A tyrosine, flanked by a leucine and a phenylalanine, marks the binding site on this target, a hydrolase from Pseudomonadota. Beside this hydrophobic patch runs a helix bearing a lysine and two arginines.

Target sequence: MLSGRRLDLLDPAPHDIAVADIAHGLARVARWNGQTRGPHVFSVAQHSLLVEAVGRHIAPGCTAADSLELLLHDAPEYVVGDIISPLKAAIGDAYRGVELRLLAAIRRRFGLAEPSPTLAALVKRADRCAAHLEAVRLAGFAPDEAALYFGQAADLPDPVLALAEPWPTAEAEARFLDRFQDLCRT

Starting minibinder, 69 residues: QEIIEKYLNFLNKKEDKLDDYRDYLMYLQSRVGDGDEEEARIIAEALKFVAYLMQIVEKEKDILIKLLQ

Backbone model:
Amino acid sequence: MLSGRRLDLLDPAPHDIAVADIAHGLARVARWNGQTRGPHVFSVAQHSLLVEAVGRHIAPGCTAADSLELLLHDAPEYVVGDIISPLKAAIGDAYRGVELRLLAAIRRRFGLAEPSPTLAALVKRADRCAAHLEAVRLAGFAPDEAALYFGQAADLPDPVLALAEPWPTAEAEARFLDRFQDLCRT
Amino acid sequence: QEIIEKYLNFLNKKEDKLDDYRDYLMYLQSRVGDGDEEEARIIAEALKFVAYLMQIVEKEKDILIKLLQ
Repeated sequence: MLSGRRLDLLDPAPHDIAVADIAHGLARVARWNGQTRGPHVFSVAQHSLLVEAVGRHIAPGCTAADSLELLLHDAPEYVVGDIISPLKAAIGDAYRGVELRLLAAIRRRFGLAEPSPTLAALVKRADRCAAHLEAVRLAGFAPDEAALYFGQAADLPDPVLALAEPWPTAEAEARFLDRFQDLCRT
Repeated sequence: QEIIEKYLNFLNKKEDKLDDYRDYLMYLQSRVGDGDEEEARIIAEALKFVAYLMQIVEKEKDILIKLLQ
């Protein structure tokens, strides 16, 4: 890590995890393998902000901890990247195990409990709604294709829809870190 | 309450498996050659079936979430 930290992927320690490393890494991991319209890559950092905003819209009663779970759901990608589906299929359960252990260490680092089944369901729904929006707005999918692959569109307000406009890397990194810090103070 | 949460957790995991299956089918679709129309049709039908199963899982989850409220 740029911070000088060493993270053991097979046995990740919470003390080796810093939010600055997460924000920096996620801002540099591209969604859609970089195949998006416009001058800026749509980063996993920006995707995470979109998912958190969608989750808050779907479930307005979210606590700060719920919002952190939404924001951090893809945090392991700062280490493992956005691995394409055929490679995930070839690696199988071993890859999912690495990702899950890393996410558990991230939760421990920031004092988050294992999500309830209801919160886990919200994260999945918010992630699919965000993917649908990204697919149609950025990645060239027709709406019926996006519905087939990622589920039905959500009726999202303009401020949430605006989060699908790609930002420069430095802005995505800064906004992710700002949102994380704001949620920690709540 | 505990039985409902266990079933919801089961459905979350089932959805994970369906996501993996959809992702694999999308990969296969990207690899189908232009001359392999029967393969393309079969993969497209499988994708539609997975999407249908996902919608059913989503409806079941909605019911369980409302029961937990």

All structures and binding effects here are computed estimates, awaiting experimental confirmation.

The binder's first helix meets target Tyr149 with Arg22, Met26 and Gln29, rests Leu8 against target Pro117 and Thr118, and pairs acidic side chains with target Arg96, Lys124 and Arg128. Its second helix covers target Leu148 and forms salt bridges with target Arg125 and Arg128. Each variant is built on the best design so far, the template, and compared with it.

## Position 61

With binder lysine 61 changed to glutamine, predicted binding is better. The lysine, on the second helix, lay against target Ala121, whereas glutamine only grazes Ala121 and Arg125. Nearby, binder Glu58 gains a backbone hydrogen bond with target Arg125. Removing a positive charge beside a basic helix plausibly relieves repulsion. This variant becomes the template.

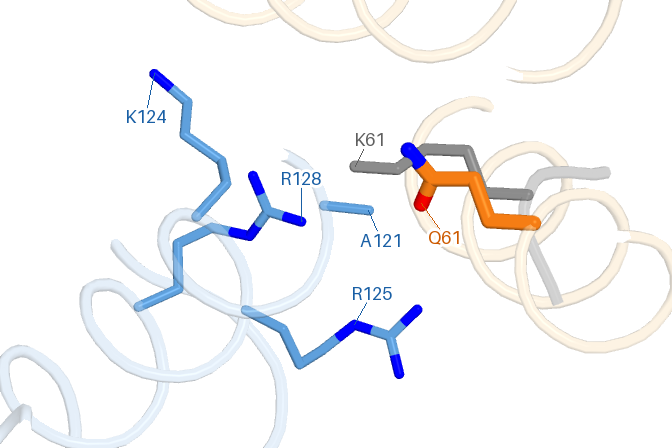
Binder lysine 61 (gray) to glutamine (orange), with target Ala121, Lys124, Arg125 and Arg128 in blue. Here and below, any dashes link polar atoms that lie close in one sampled model; the text follows the consensus of the predictions, so the two can differ.

## Positions 19 and 48

The binder carrying aspartate 19 to glutamine and lysine 48 to phenylalanine is predicted to underperform the template. Asp19, on the first helix, formed a salt bridge with target Lys124, while the neutral glutamine merely brushes target Arg128. Either side chain at 48 hardly reaches target Leu148. The lost charge pair is the likelier cause, though neither substitution is isolated.

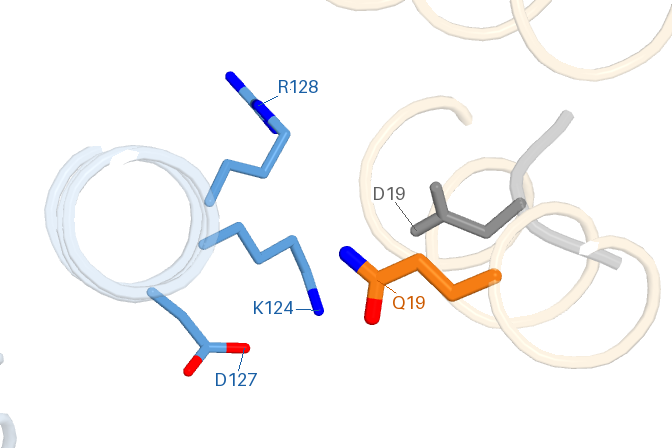
Binder aspartate 19 to glutamine, with target Lys124, Asp127 and Arg128.

## Positions 22 and 39

The takeaway for binder arginine 22 to phenylalanine with glutamate 39 to alanine is that modelled binding deteriorates sharply. Arg22 lay against target Tyr149 and hydrogen-bonded to its backbone, while Glu39 had no consistent partner on the target. Suspicion falls on position 22, but the variant cannot be placed reliably, so there are no new contacts to inspect.

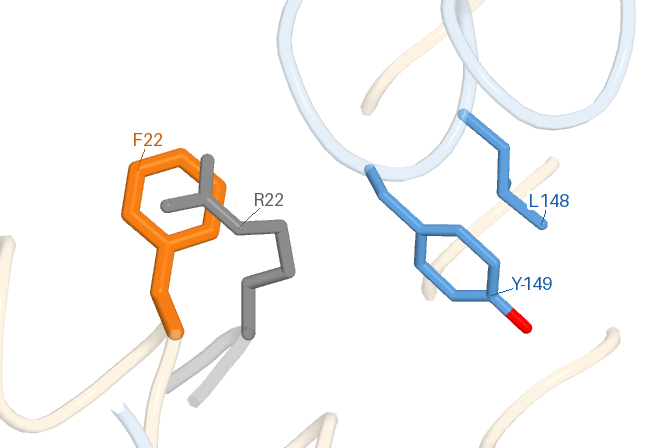
Binder arginine 22 to phenylalanine, overlaid on the template's pose, with target Leu148 and Tyr149.

## Positions 8 and 12

Changing binder leucine 8 to isoleucine and asparagine 12 to arginine seems to hurt predicted binding badly. In the template, Leu8 sits on target Pro117 and Thr118, and Asn12 hydrogen-bonds to the Pro117 backbone. No dependable complex emerges for the variant. Altered branching could spoil the packing, or a long cation could be a poor replacement for the short amide.

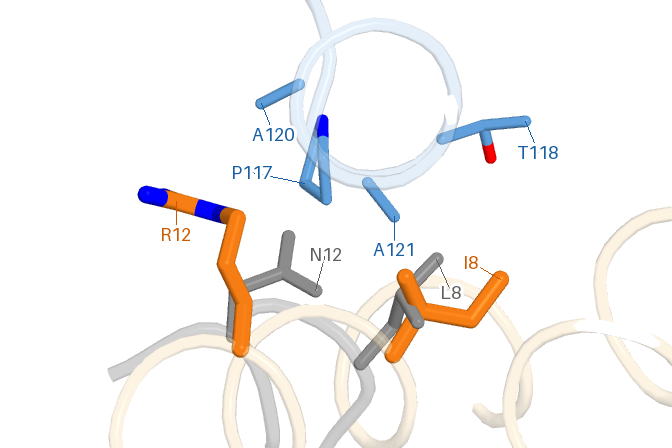
Binder leucine 8 to isoleucine and asparagine 12 to arginine, with target Pro117, Thr118, Ala120 and Ala121.

## Position 22

With binder arginine 22 to phenylalanine alone, computed binding is far worse. The ring does contact target Tyr149 and Phe150, but it cannot donate arginine's hydrogen bond to the Tyr149 backbone. The binder shifts, its Met26 leaves Tyr149, and its Glu15 loses a salt bridge with target Arg128. Arg22 appears to hold the first helix in register in a way that aromatic packing does not.

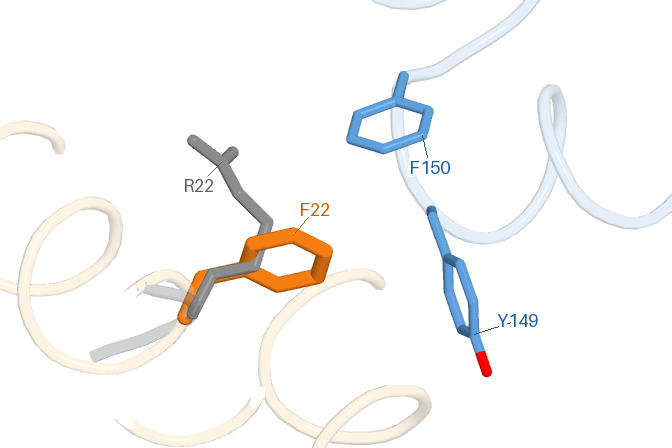
Binder arginine 22 to phenylalanine, with the template overlaid on the new pose beside target Tyr149 and Phe150.

## Positions 20, 29 and 51

A binder with aspartate 20 to lysine, glutamine 29 to asparagine and alanine 51 to isoleucine falls far below the template in predicted binding. The original residues respectively paired with target Arg96, hydrogen-bonded to Tyr149 and touched Leu148. Charge reversal, shorter reach and extra bulk could each do harm, and with the binder's placement uncertain they cannot be told apart.

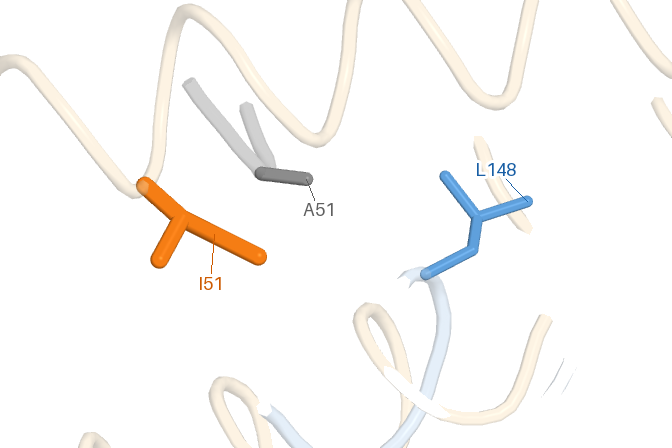
Binder alanine 51 to isoleucine, overlaid on the template's pose, with target Leu148.

## Positions 48 and 51

For binder lysine 48 to arginine with alanine 51 to aspartate, predicted binding holds steady. Arg48 skims target Leu148 as lysine did, and Asp51 keeps alanine's contact with that leucine. This stretch of the second helix may be exposed enough to accommodate a carboxylate. The template stays as it is.

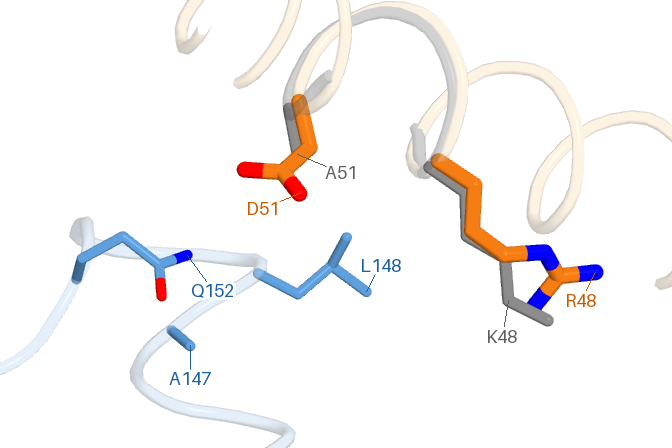
Binder alanine 51 to aspartate and lysine 48 to arginine, with target Ala147, Leu148 and Gln152.

## Positions 8, 19 and 58

Together, binder leucine 8 to phenylalanine, aspartate 19 to tryptophan and glutamate 58 to glutamine look very damaging to modelled binding. The two acids formed salt bridges along the target's basic helix, Asp19 with Lys124 and Glu58 with Arg125 and Arg128. Both charges disappear while two bulky rings arrive. Either effect might explain why no convincing bound arrangement remains.

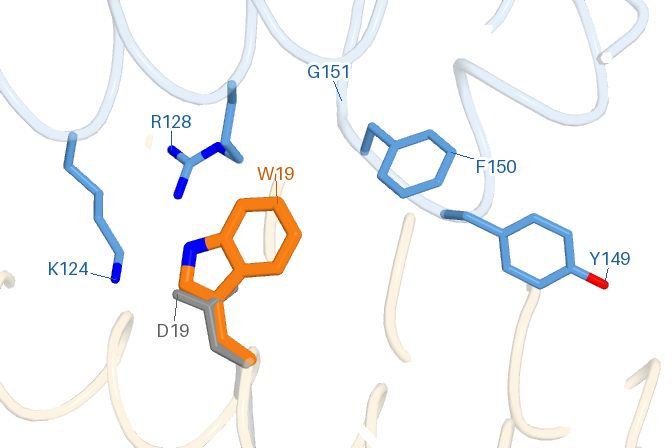
Binder aspartate 19 to tryptophan, overlaid on the template's pose, with target Lys124, Arg128, Tyr149 and Phe150.

## Positions 8 and 58

With binder leucine 8 and glutamate 58 both changed to phenylalanine, predicted binding is far worse. Leu8 fitted against target Pro117 and Thr118, and Glu58 engaged target Arg125 and Arg128, but the new rings cannot be located with confidence. Every variant altering Leu8 has lost a defined pose, which suggests a tight steric requirement, although other substitutions always came with it.

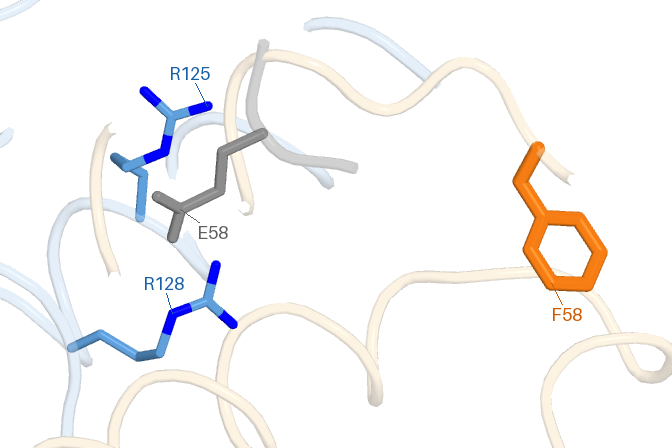
Binder glutamate 58 to phenylalanine, overlaid on the template's pose, with target Arg125 and Arg128.

## Positions 8, 23 and 47

The binder bearing leucine 8 to valine, aspartate 23 to lysine and leucine 47 to lysine is expected to bind far less well than the template. These positions contacted target Pro117 and Thr118, Ser85, and Leu148, respectively. The new complex is too uncertain to read, but a shorter side chain at 8 and more positive charge facing a basic surface are both plausible liabilities.

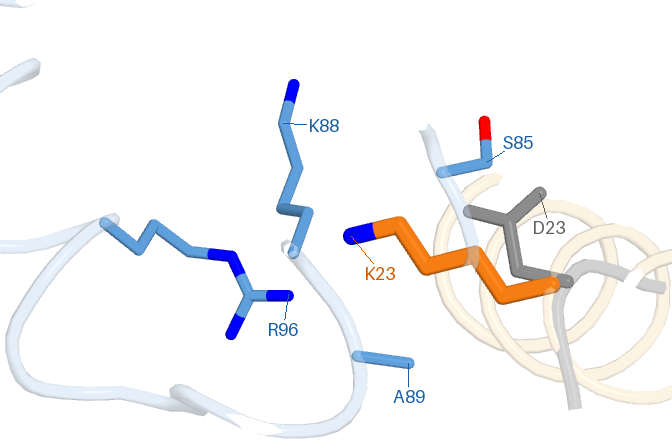
Binder aspartate 23 to lysine, overlaid on the template's pose, with target Ser85, Lys88, Ala89 and Arg96.

## Position 61 again

The verdict on binder glutamine 61 to arginine is that computed binding deteriorates greatly. Arginine recovers the contact lysine had with target Ala121, but binder Asp19 loses its salt bridge with target Lys124, and binder Leu47 comes off target Leu148. Both cations fare worse than glutamine here, supporting the idea that their charge costs more than their packing returns.

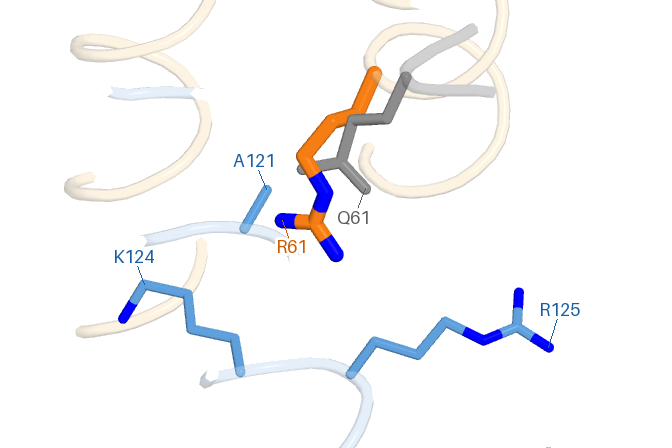
Binder glutamine 61 to arginine, with target Ala121, Lys124 and Arg125.

## Position 48

Binder lysine 48 to glutamate seems neutral for predicted binding. Both side chains make only glancing contact with target Leu148. Indifference to a full charge reversal suggests that the charged tip lies mostly in solvent. The substitution is not carried forward.

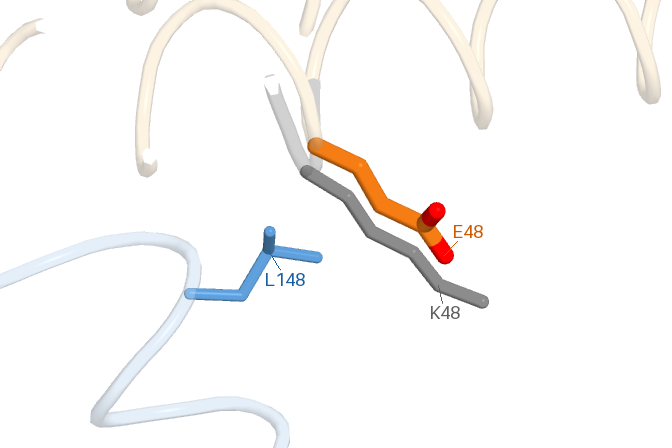
Binder lysine 48 to glutamate, with target Leu148.

## Positions 9 and 21

With binder asparagine 9 to alanine and tyrosine 21 to isoleucine, modelled binding is better. Ala9 rests on target Pro117 just as asparagine did, and position 21 has no persistent target contact before or after, so the contacts do not explain the gain. Alanine's preference for helices might steady the first helix. Both substitutions enter the template.

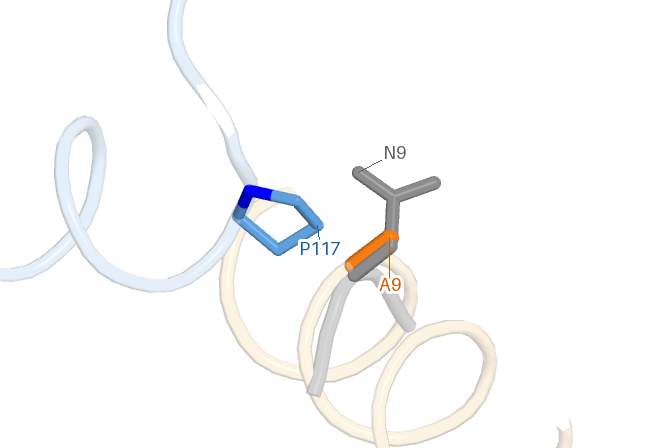
Binder asparagine 9 to alanine, with target Pro117.

## Positions 48, 55 and 58

The binder carrying lysine 48 to arginine, glutamine 55 to glutamate and glutamate 58 to methionine is predicted to outperform the template. Arg48 now settles against target Leu148, and position 55 loses a marginal contact with target Gln152. Met58 gives up the salt bridge with target Arg128 but lies along both Arg125 and Arg128, keeping the backbone hydrogen bond with Arg125. Arginine's aliphatic stem and flat guanidinium can suit a flexible nonpolar partner, though no single substitution can claim the gain. All three join the template.

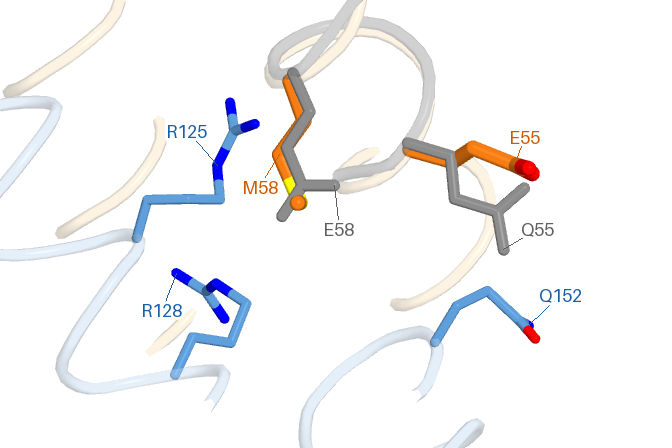
Binder glutamate 58 to methionine and glutamine 55 to glutamate, with target Arg125, Arg128 and Gln152.

## Position 54

For binder methionine 54 to aspartate, predicted binding deteriorates steeply. Met54 lay against target Arg128. Aspartate forms a salt bridge with it instead, and binder Met58 also loses its contact with that arginine. With binder Glu15 and Asp19 already pairing with Arg128 in the template, nonpolar cover is probably worth more than another acid. The template keeps methionine.

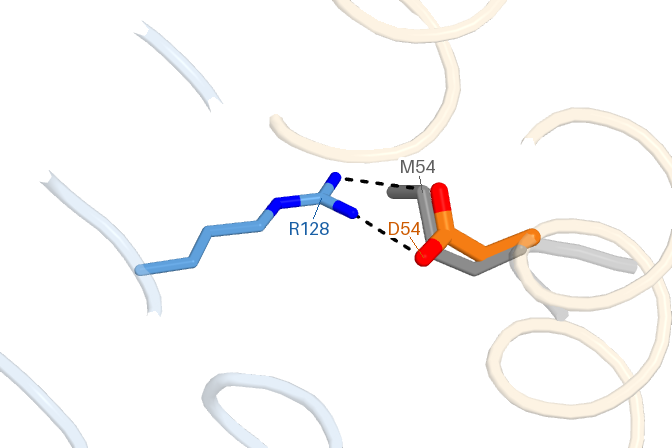
Binder methionine 54 to aspartate, with target Arg128.

## The resulting design

The best design combines Ala9, Ile21, Arg48, Glu55, Met58 and Gln61. It is predicted to bind far better than the starting binder, with a confidently modelled interface.

Final sequence: QEIIEKYLAFLNKKEDKLDDIRDYLMYLQSRVGDGDEEEARIIAEALRFVAYLMEIVMKEQDILIKLLQ

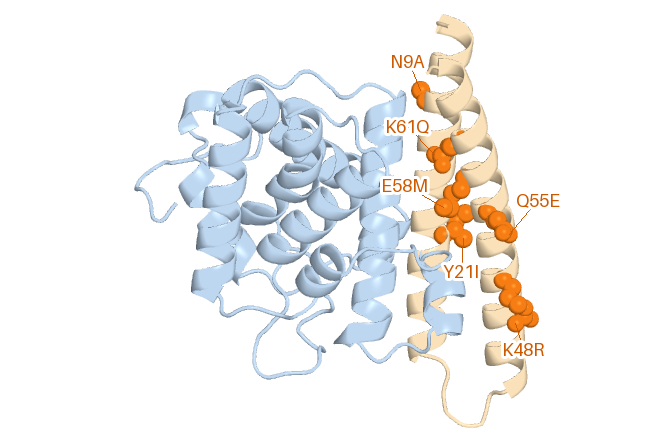
The whole final complex, with the target pale blue, the binder pale orange and side chains that differ from the start as orange spheres.

## What this target wants

The predictions favor meeting the target's basic residues with both charge and packing. Binder Glu15, Asp16 and Asp19 supply acids for target Lys124 and Arg128, while binder Asp20 and Asp62 pair with target Arg96 and Arg125, respectively. Methionines at binder positions 54 and 58 cover Arg128, with the direct evidence resting on 54. At 61, neutral glutamine is preferred, and in the final model it hydrogen-bonds to target Arg125.

Around target Tyr149, the models favor binder Arg22, which combines packing with a hydrogen bond to the backbone, supported by Met26 and Gln29. Binder Leu47 covers target Leu148 and Tyr149, and binder Leu8 and Asn12 hold target Pro117. These three look worth keeping, though they were only changed alongside other substitutions. Binder position 48 tolerates either charge. The changes most clearly predicted to weaken binding are phenylalanine at 22, aspartate at 54 and a positive charge at 61.